# Fitting a helical minibinder to a Treponema repeat protein

How can a small protein cover an oily surface that is bordered by charges? The tetratricopeptide repeat-containing protein from Treponema posed this problem, with helices that mixed leucine, isoleucine and valine with lysine, arginine and glutamate. Burying hydrocarbon generally favors binding, whereas burying a charge without a partner is costly.

Target sequence: MDDNLKKRIEQKQGSAGFIKTTDFQTVPLSDQQKVALNRRANALFNEGKFDMAERIYVTTGYSDGLSRTGDRYLEKKDYLNAIRMYTLAHNQRKSAPIIEKIASVVSVMLKDE

Starting binder, 63 residues: MSREERIREAIRAAIRLFRKIKEKGEEQARTSPDEEARNLGKAIVWLAEEAIEDLKEELRRRQ

Co-folded model of the target and the binder:
């Protein structure tokens, strides 16, 4: 599930002009490569370059970086991107309120049938 | 109807349900006057799409 979700997010991000392959056959990153990438992503995030930081966090799967990115999306009421980030981060505490809101809306939608 | 055929039919019924949910989410994303509700509609669409794809994959595994 997480690999499929990651591929779908990377696929959608690639269509926005960021040059990444749409091929989901990616070489696994070493722990050292992940640490280096996450340090760079943290620096980019702190500089306000959030789109660049996000692309790295998605690639490395860094839960704290993904959660911080989700928090920024949630501040803008961008529920779709917030829930994507929290799901990739495995952060159920943060994703659960959004899911509950969706369930409430869907319950009303299904009653109109 | 065999047991396997009943299971496949249940999966197809679930797919139809999520397609309806997706359609309603798309309508909310397009037409709601409230930006928060439109954003929520987009999230509903995405979750329904994920559910449909998972169910289609399960259907394929059952040949």
């Amino acid at each position: 599930m997480d690999d499929n979700l990651k591929k779908r997010i990377e696929q959608k991000q690639g269509s926005a002009g960021f040059i990444k392959t749409t091929d989901f056959q990616t070489v696994p990153l070493s722990d050292q490569q992940k640490v280096a990438l996450n340090r760079r992503a943290n620096a980019l995030f702190n500089e306000g370059k959030f789109d660049m930081a996000e692309r790295i966090y998605v690639t490395t799967g860094y839960s704290d970086g993904l959660s911080r990115t989700g928090d920024r999306y949630l501040e803008k009421k961008d529920y779709l991107n917030a829930i994507r980030m929290y799901t990739l981060a495995h952060n159920q505490r943060k994703s659960a309120p959004i899911i509950e809101k969706i369930a409430s809306v869907v319950s009303v939608m299904l009653k109109d049938e | 109807m065999s047991r396997e055929e009943r299971i496949r039919e249940a999966i197809r019924a679930a797919i139809r349900l999520f397609r309806k949910i997706k359609e309603k989410g798309e309508e909310q994303a397009r037409t709601s006057p409230d930006e928060e509700a439109r954003n929520l509609g987009k999230a509903i669409v995405w979750l329904a799409e994920e559910a449909i794809e998972d169910l289609k994959e399960e259907l394929r595994r059952r040949q």

Each mutant was made from the parent, meaning the best binder up to that point. All structures and outcomes were computed, so experiments might tell a different story.

## 1. Lys24 to Tyr, Ala43 to Leu, Glu53 to Lys

The predicted verdict on these three mutations was weaker binding. In the parent, binder Lys24 formed a salt bridge with target Glu113, Ala43 nestled against target Tyr79 and Leu80, and Glu53 touched target Arg8. The mutant could not be placed reliably on the target. Leucine may have been too bulky, or lysine repelled by the arginine, but neither effect was isolated.

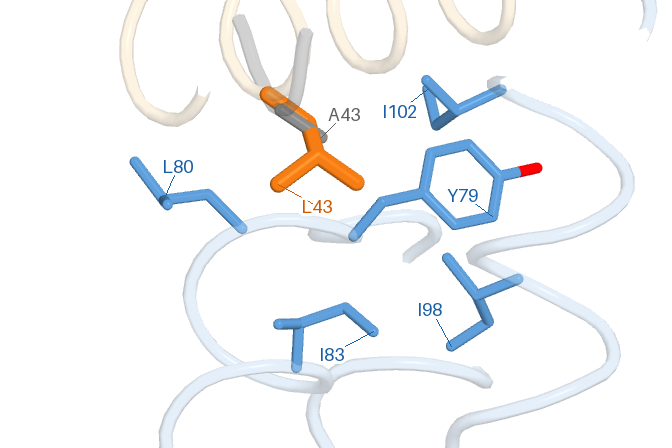
Ala43 to Leu, with the old side chain gray, the new one orange, and target residues including Tyr79 and Leu80 blue. Here and below, any dashes link polar atoms that lie close in one sampled model; the description keeps to bonds found in a majority of the models.

## 2. Glu36 to Trp

Consider Glu36 to Trp, which greatly worsened predicted binding. This glutamate, on the binder's second helix, had paired with target Lys77 and hydrogen-bonded to target Tyr79. No dependable complex emerged with tryptophan, whose large, uncharged ring probably suited this polar spot poorly.

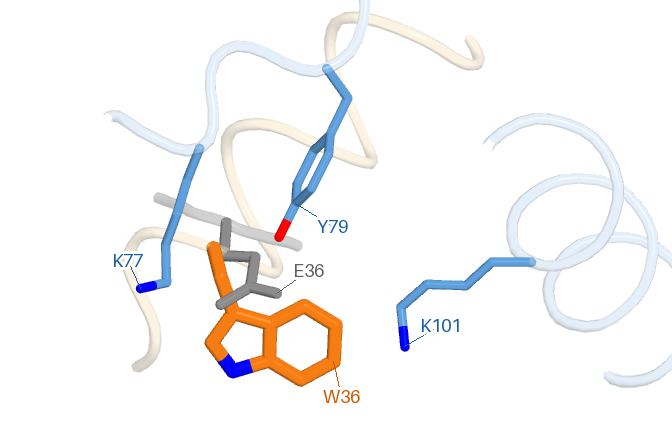
Glu36 to Trp beside target Lys77, Tyr79 and Lys101.

## 3. Glu36 to Asn, Lys42 to Arg

When these mutations entered the parent, predicted binding was essentially unchanged. Binder Asn36 still touched target Lys77 but lost the salt bridge and hydrogen bond, while Arg42 only grazed target Leu80, where lysine had rested. Meanwhile, binder Asn39 traded its hydrogen bond to the backbone of target Lys77 for bonds to target Asp78 and the backbone of Tyr79 and Leu80, perhaps compensating.

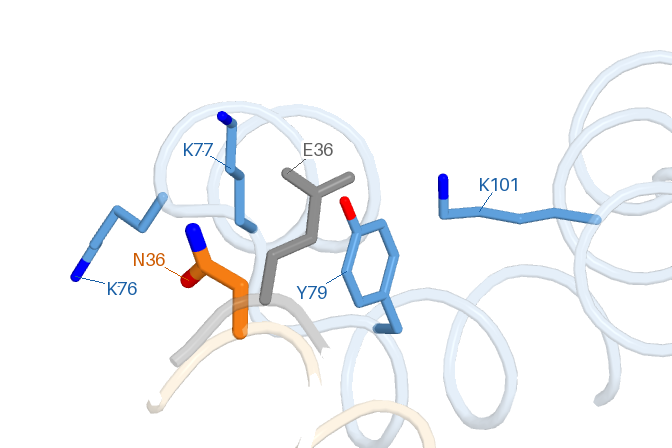
Glu36 to Asn beside target Lys76, Lys77, Tyr79 and Lys101.

## 4. Glu36 to Arg

The Glu36 to Arg mutant was dropped, with far worse computed binding. Its bound arrangement was uncertain, but putting a positive charge near target Lys77 and Lys101 plausibly turned attraction into repulsion.

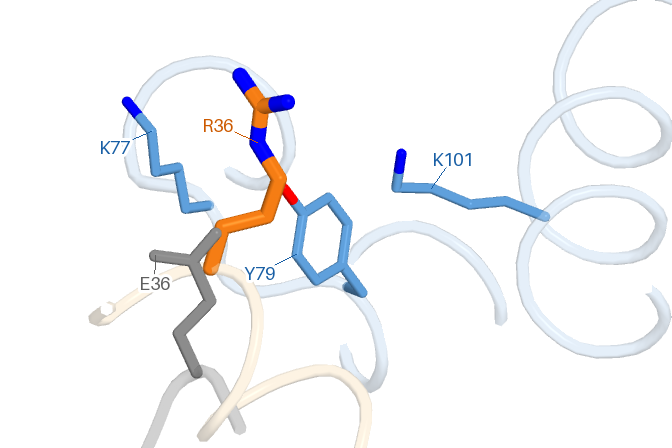
Glu36 to Arg near target Lys77, Tyr79 and Lys101.

## 5. Leu40 to Gly

Leu40 to Gly was strongly destabilizing for modelled binding. The leucine had lain against target Tyr79, Lys101 and Val105, and the mutant had no convincing placement. Glycine removes the side chain and tends to loosen helices, so either effect could have contributed.

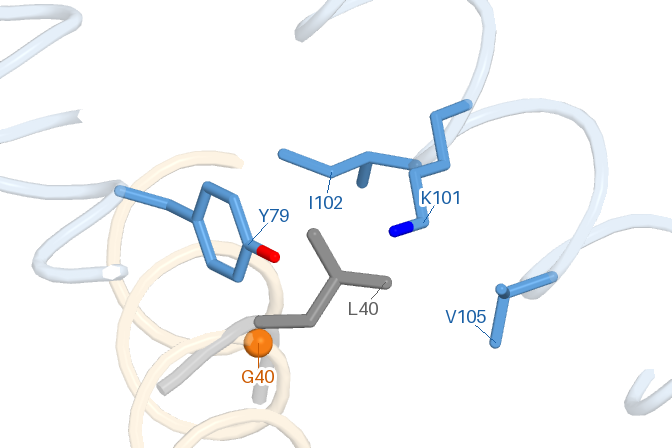
Leu40 to Gly among target Tyr79, Lys101, Ile102 and Val105.

## 6. Lys42 to Thr, Ala43 to Ile, Glu53 to Arg

Consider this trio, which sharply worsened predicted binding. The original second-helix residues had touched target Leu80, Tyr79 and Arg8; their replacements could not be located with confidence. As in mutant 1, position 43 grew and position 53 became positive, suggesting crowding or repulsion. Threonine's poor fit to helices may have added to the cost.

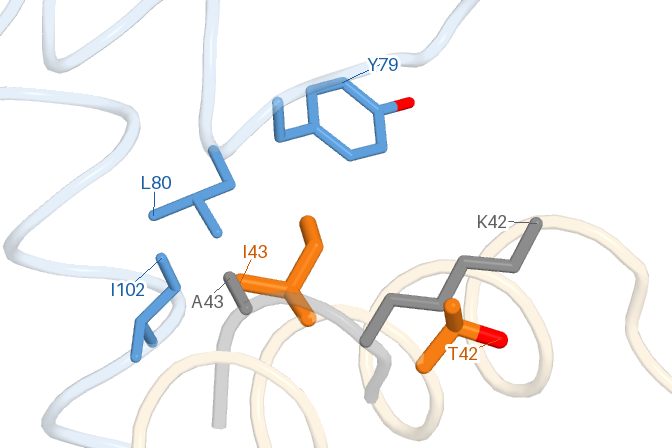
Ala43 to Ile and Lys42 to Thr near target Tyr79, Leu80 and Ile102.

## 7. Trp46 to Asn

When Trp46 to Asn was introduced, predicted binding weakened greatly. The tryptophan had spread from the second helix across target Leu80, Ile83 and Arg84. No trustworthy complex resulted, probably because a small polar amide could not replace that broad surface.

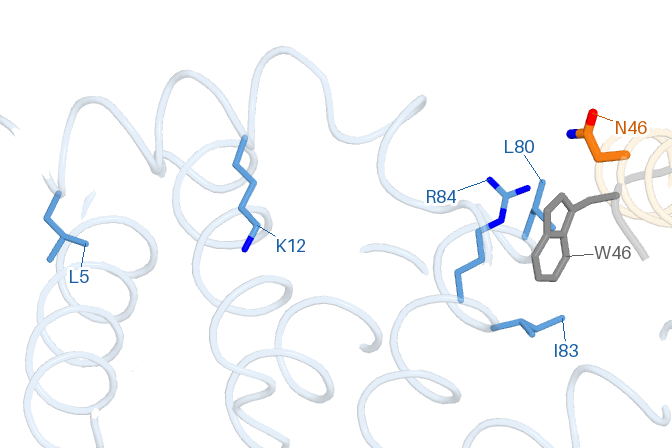
Trp46 to Asn beside target Leu80, Ile83 and Arg84.

## 8. Leu47 to Ile, Glu50 to Ser, Glu53 to Gln

This triple mutant brought no real gain or loss in computed binding. Binder Ile47 only brushed target Ile83 and Ile102, which leucine had contacted more fully. Positions 50 and 53 both let go of target Arg8, the former giving up a salt bridge. Those contacts appeared dispensable in this combination.

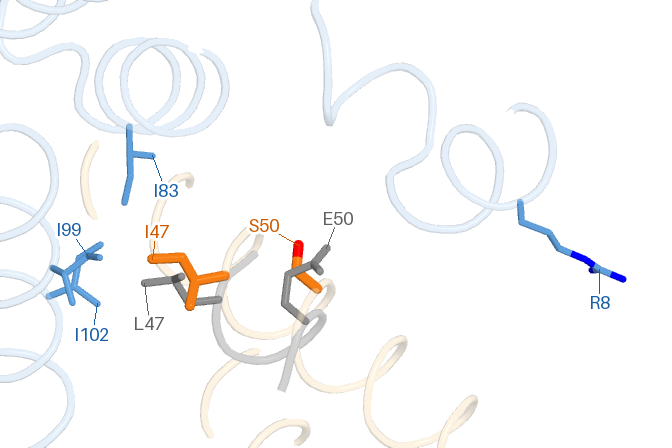
Leu47 to Ile and Glu50 to Ser with target Arg8, Ile83, Ile99 and Ile102.

## 9. Trp46 to Tyr

The predicted verdict on Trp46 to Tyr was neutral. Tyrosine retained target Leu80 and Arg84 but not Ile83, and binder Leu40 lost touch with target Val105. Set beside the asparagine result, this suggested that a broad aromatic face mattered more than the particular ring.

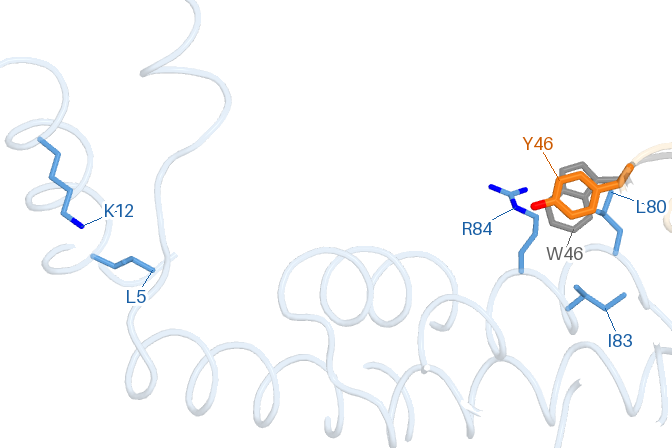
Trp46 to Tyr beside target Leu80, Ile83 and Arg84.

## 10. Glu23 to Arg, Lys24 to Leu, Asp54 to Ser

Consider these three mutations, which improved predicted binding and together produced the first new parent. On the first helix, Leu24 kept lysine's contacts with target Met109 and Glu113, minus the salt bridge. Positions 23 and 54 made no lasting target contact before or after. Leucine may have suited the oily methionine better, but the credit could not be divided.

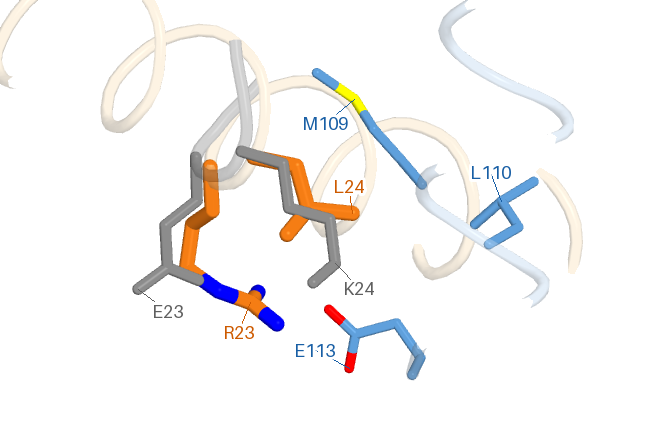
Lys24 to Leu and Glu23 to Arg with target Met109, Leu110 and Glu113.

## 11. Glu36 to Arg

When Glu36 to Arg was introduced into the new parent, modelled binding again fell steeply. Here the glutamate had formed salt bridges with both target Lys77 and Lys101, besides its hydrogen bond to target Tyr79. Arginine gave no reliable complex, once more consistent with charge repulsion.

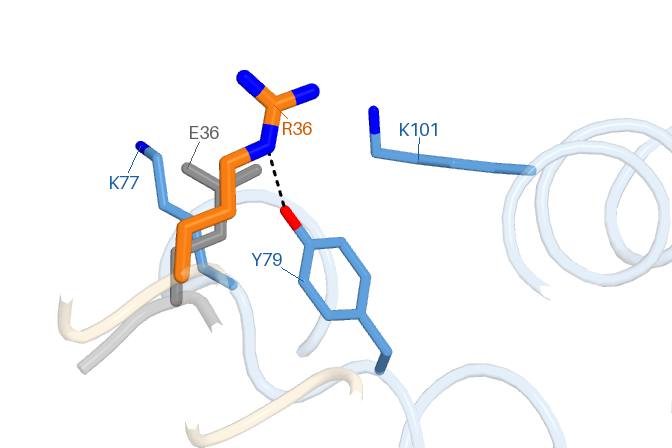
Glu36 to Arg with target Lys77, Tyr79 and Lys101.

## 12. Gln28 to Met, Glu50 to Gly

This double mutant was a keeper, predicted to bind better, and became the parent. Binder Gln28 had touched target Met109, whereas methionine lay against target Val105, a plausible hydrophobic match. Glu50 no longer held a stable target contact, and glycine made none. The contacts pointed toward position 28, although neither mutation was tested alone.

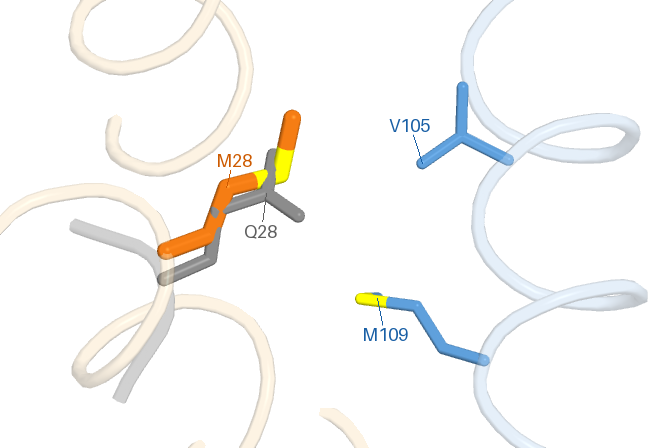
Gln28 to Met beside target Val105 and Met109.

## 13. Ile44 to Val

Ile44 to Val was destabilizing for predicted binding. Valine still reached target Ile102 and Val106, but neighboring binder Ala43 lost contact with target Leu80. Removing just one carbon may have loosened the second helix's fit.

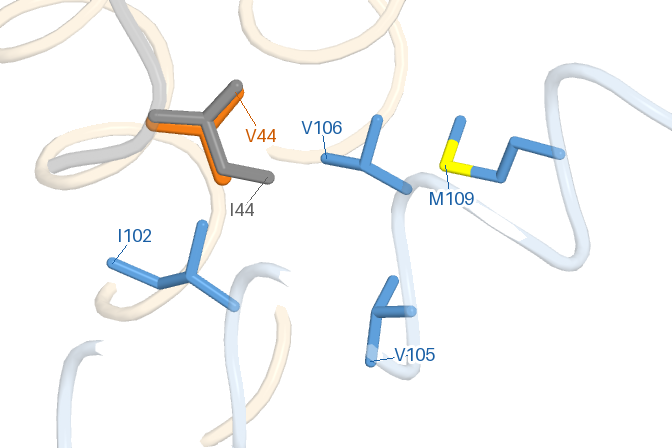
Ile44 to Val among target Ile102, Val105, Val106 and Met109.

## 14. Ala14 to Glu

Consider Ala14 to Glu, which improved computed binding and was carried forward. Alanine had no persistent target partner, while glutamate reached from the first helix to form salt bridges with target Arg8 and Lys12. Matching that positive patch probably drove the gain. New contacts also joined binder Phe18 to target Ile9, binder Leu24 to target Leu110, and binder Ala51 to target Lys12.

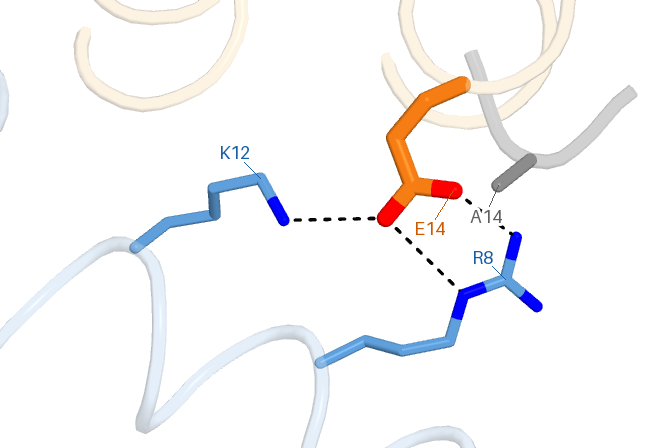
Ala14 to Glu beside target Arg8 and Lys12.

## 15. Ala51 to Met

When Ala51 to Met was introduced, predicted binding improved, and the mutant became the parent. Alanine had touched only target Lys12; methionine also reached target Arg8, Ile9 and Phe18. Its flexible, nonpolar chain presumably filled spare room.

Elsewhere, binder Phe18 met target Leu5, binder Trp46 met target Phe18, and binder Ser54 met target Lys12. These gains apparently outweighed that lysine's lost salt bridge with binder Glu14 and lost contact with binder Leu55.

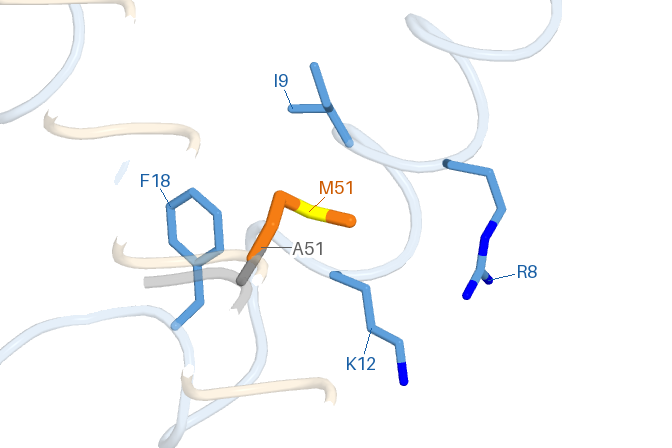
Ala51 to Met among target Arg8, Ile9, Lys12 and Phe18.

## 16. Leu47 to Met

The Leu47 to Met mutant was about even in predicted binding and was not kept. Leucine had contacted target Ile9, Phe18 and Ile102, of which methionine retained only Ile9. Binder Phe18 and Leu24 also parted from target Ile9 and Leu110, respectively. The contacts did not explain why these losses were tolerated.

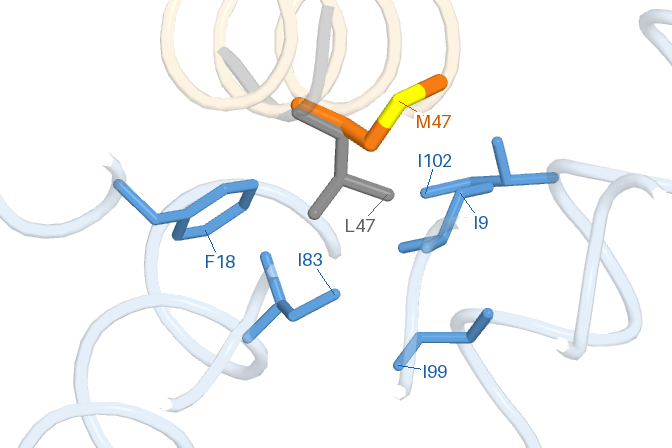
Leu47 to Met near target Ile9, Phe18 and Ile102.

## 17. Lys20 to Thr

The computed verdict on binder Lys20 to Thr was neutral, so the parent stayed. Threonine still touched target Glu113 but lost the salt bridge and the contact with target Leu110. Binder Leu24 and Ser54 also separated from target Leu110 and Phe18, respectively. Competition from water may have made that salt bridge worth little.

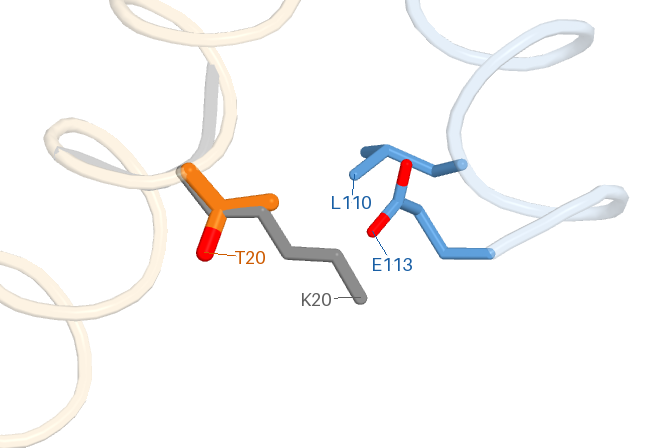
Lys20 to Thr beside target Leu110 and Glu113.

## The resulting binder

Mutant 15 was the best overall, with a confidently modelled interface and far better predicted binding than the start. It carried Ala14 to Glu, Glu23 to Arg, Lys24 to Leu, Gln28 to Met, Glu50 to Gly, Ala51 to Met and Asp54 to Ser.

Final sequence: MSREERIREAIRAEIRLFRKIKRLGEEMARTSPDEEARNLGKAIVWLAEGMIESLKEELRRRQ

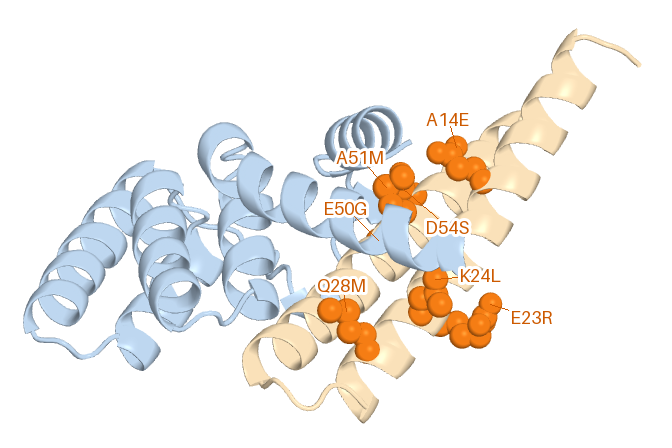
The final complex, with the target pale blue, the binder pale orange, and side chains that differ from the start as orange spheres.

## What this target wanted

The predictions favored a hydrophobic face on the binder's second helix: leucine at 40 and isoleucine at 44 against the target's Ile102 to Val106 stretch, an aromatic ring at 46 over target Leu80 and Arg84, and methionine at 51 against target Ile9 and Phe18. Nonpolar residues at binder positions 24 and 28 accompanied gains, though only alongside other mutations.

Around that face, the predictions favored glutamate at 14 near target Arg8 and at 36 near target Lys77, although asparagine at 36 was tolerated in one double mutant. Salt bridges from binder positions 20, 24 and 50 appeared expendable. The models argued against arginine or tryptophan at 36, trimming 40 or 44, and a small polar residue at 46. Less certainly, they discouraged bulk at 43 and positive charge at 53, which were only tried together.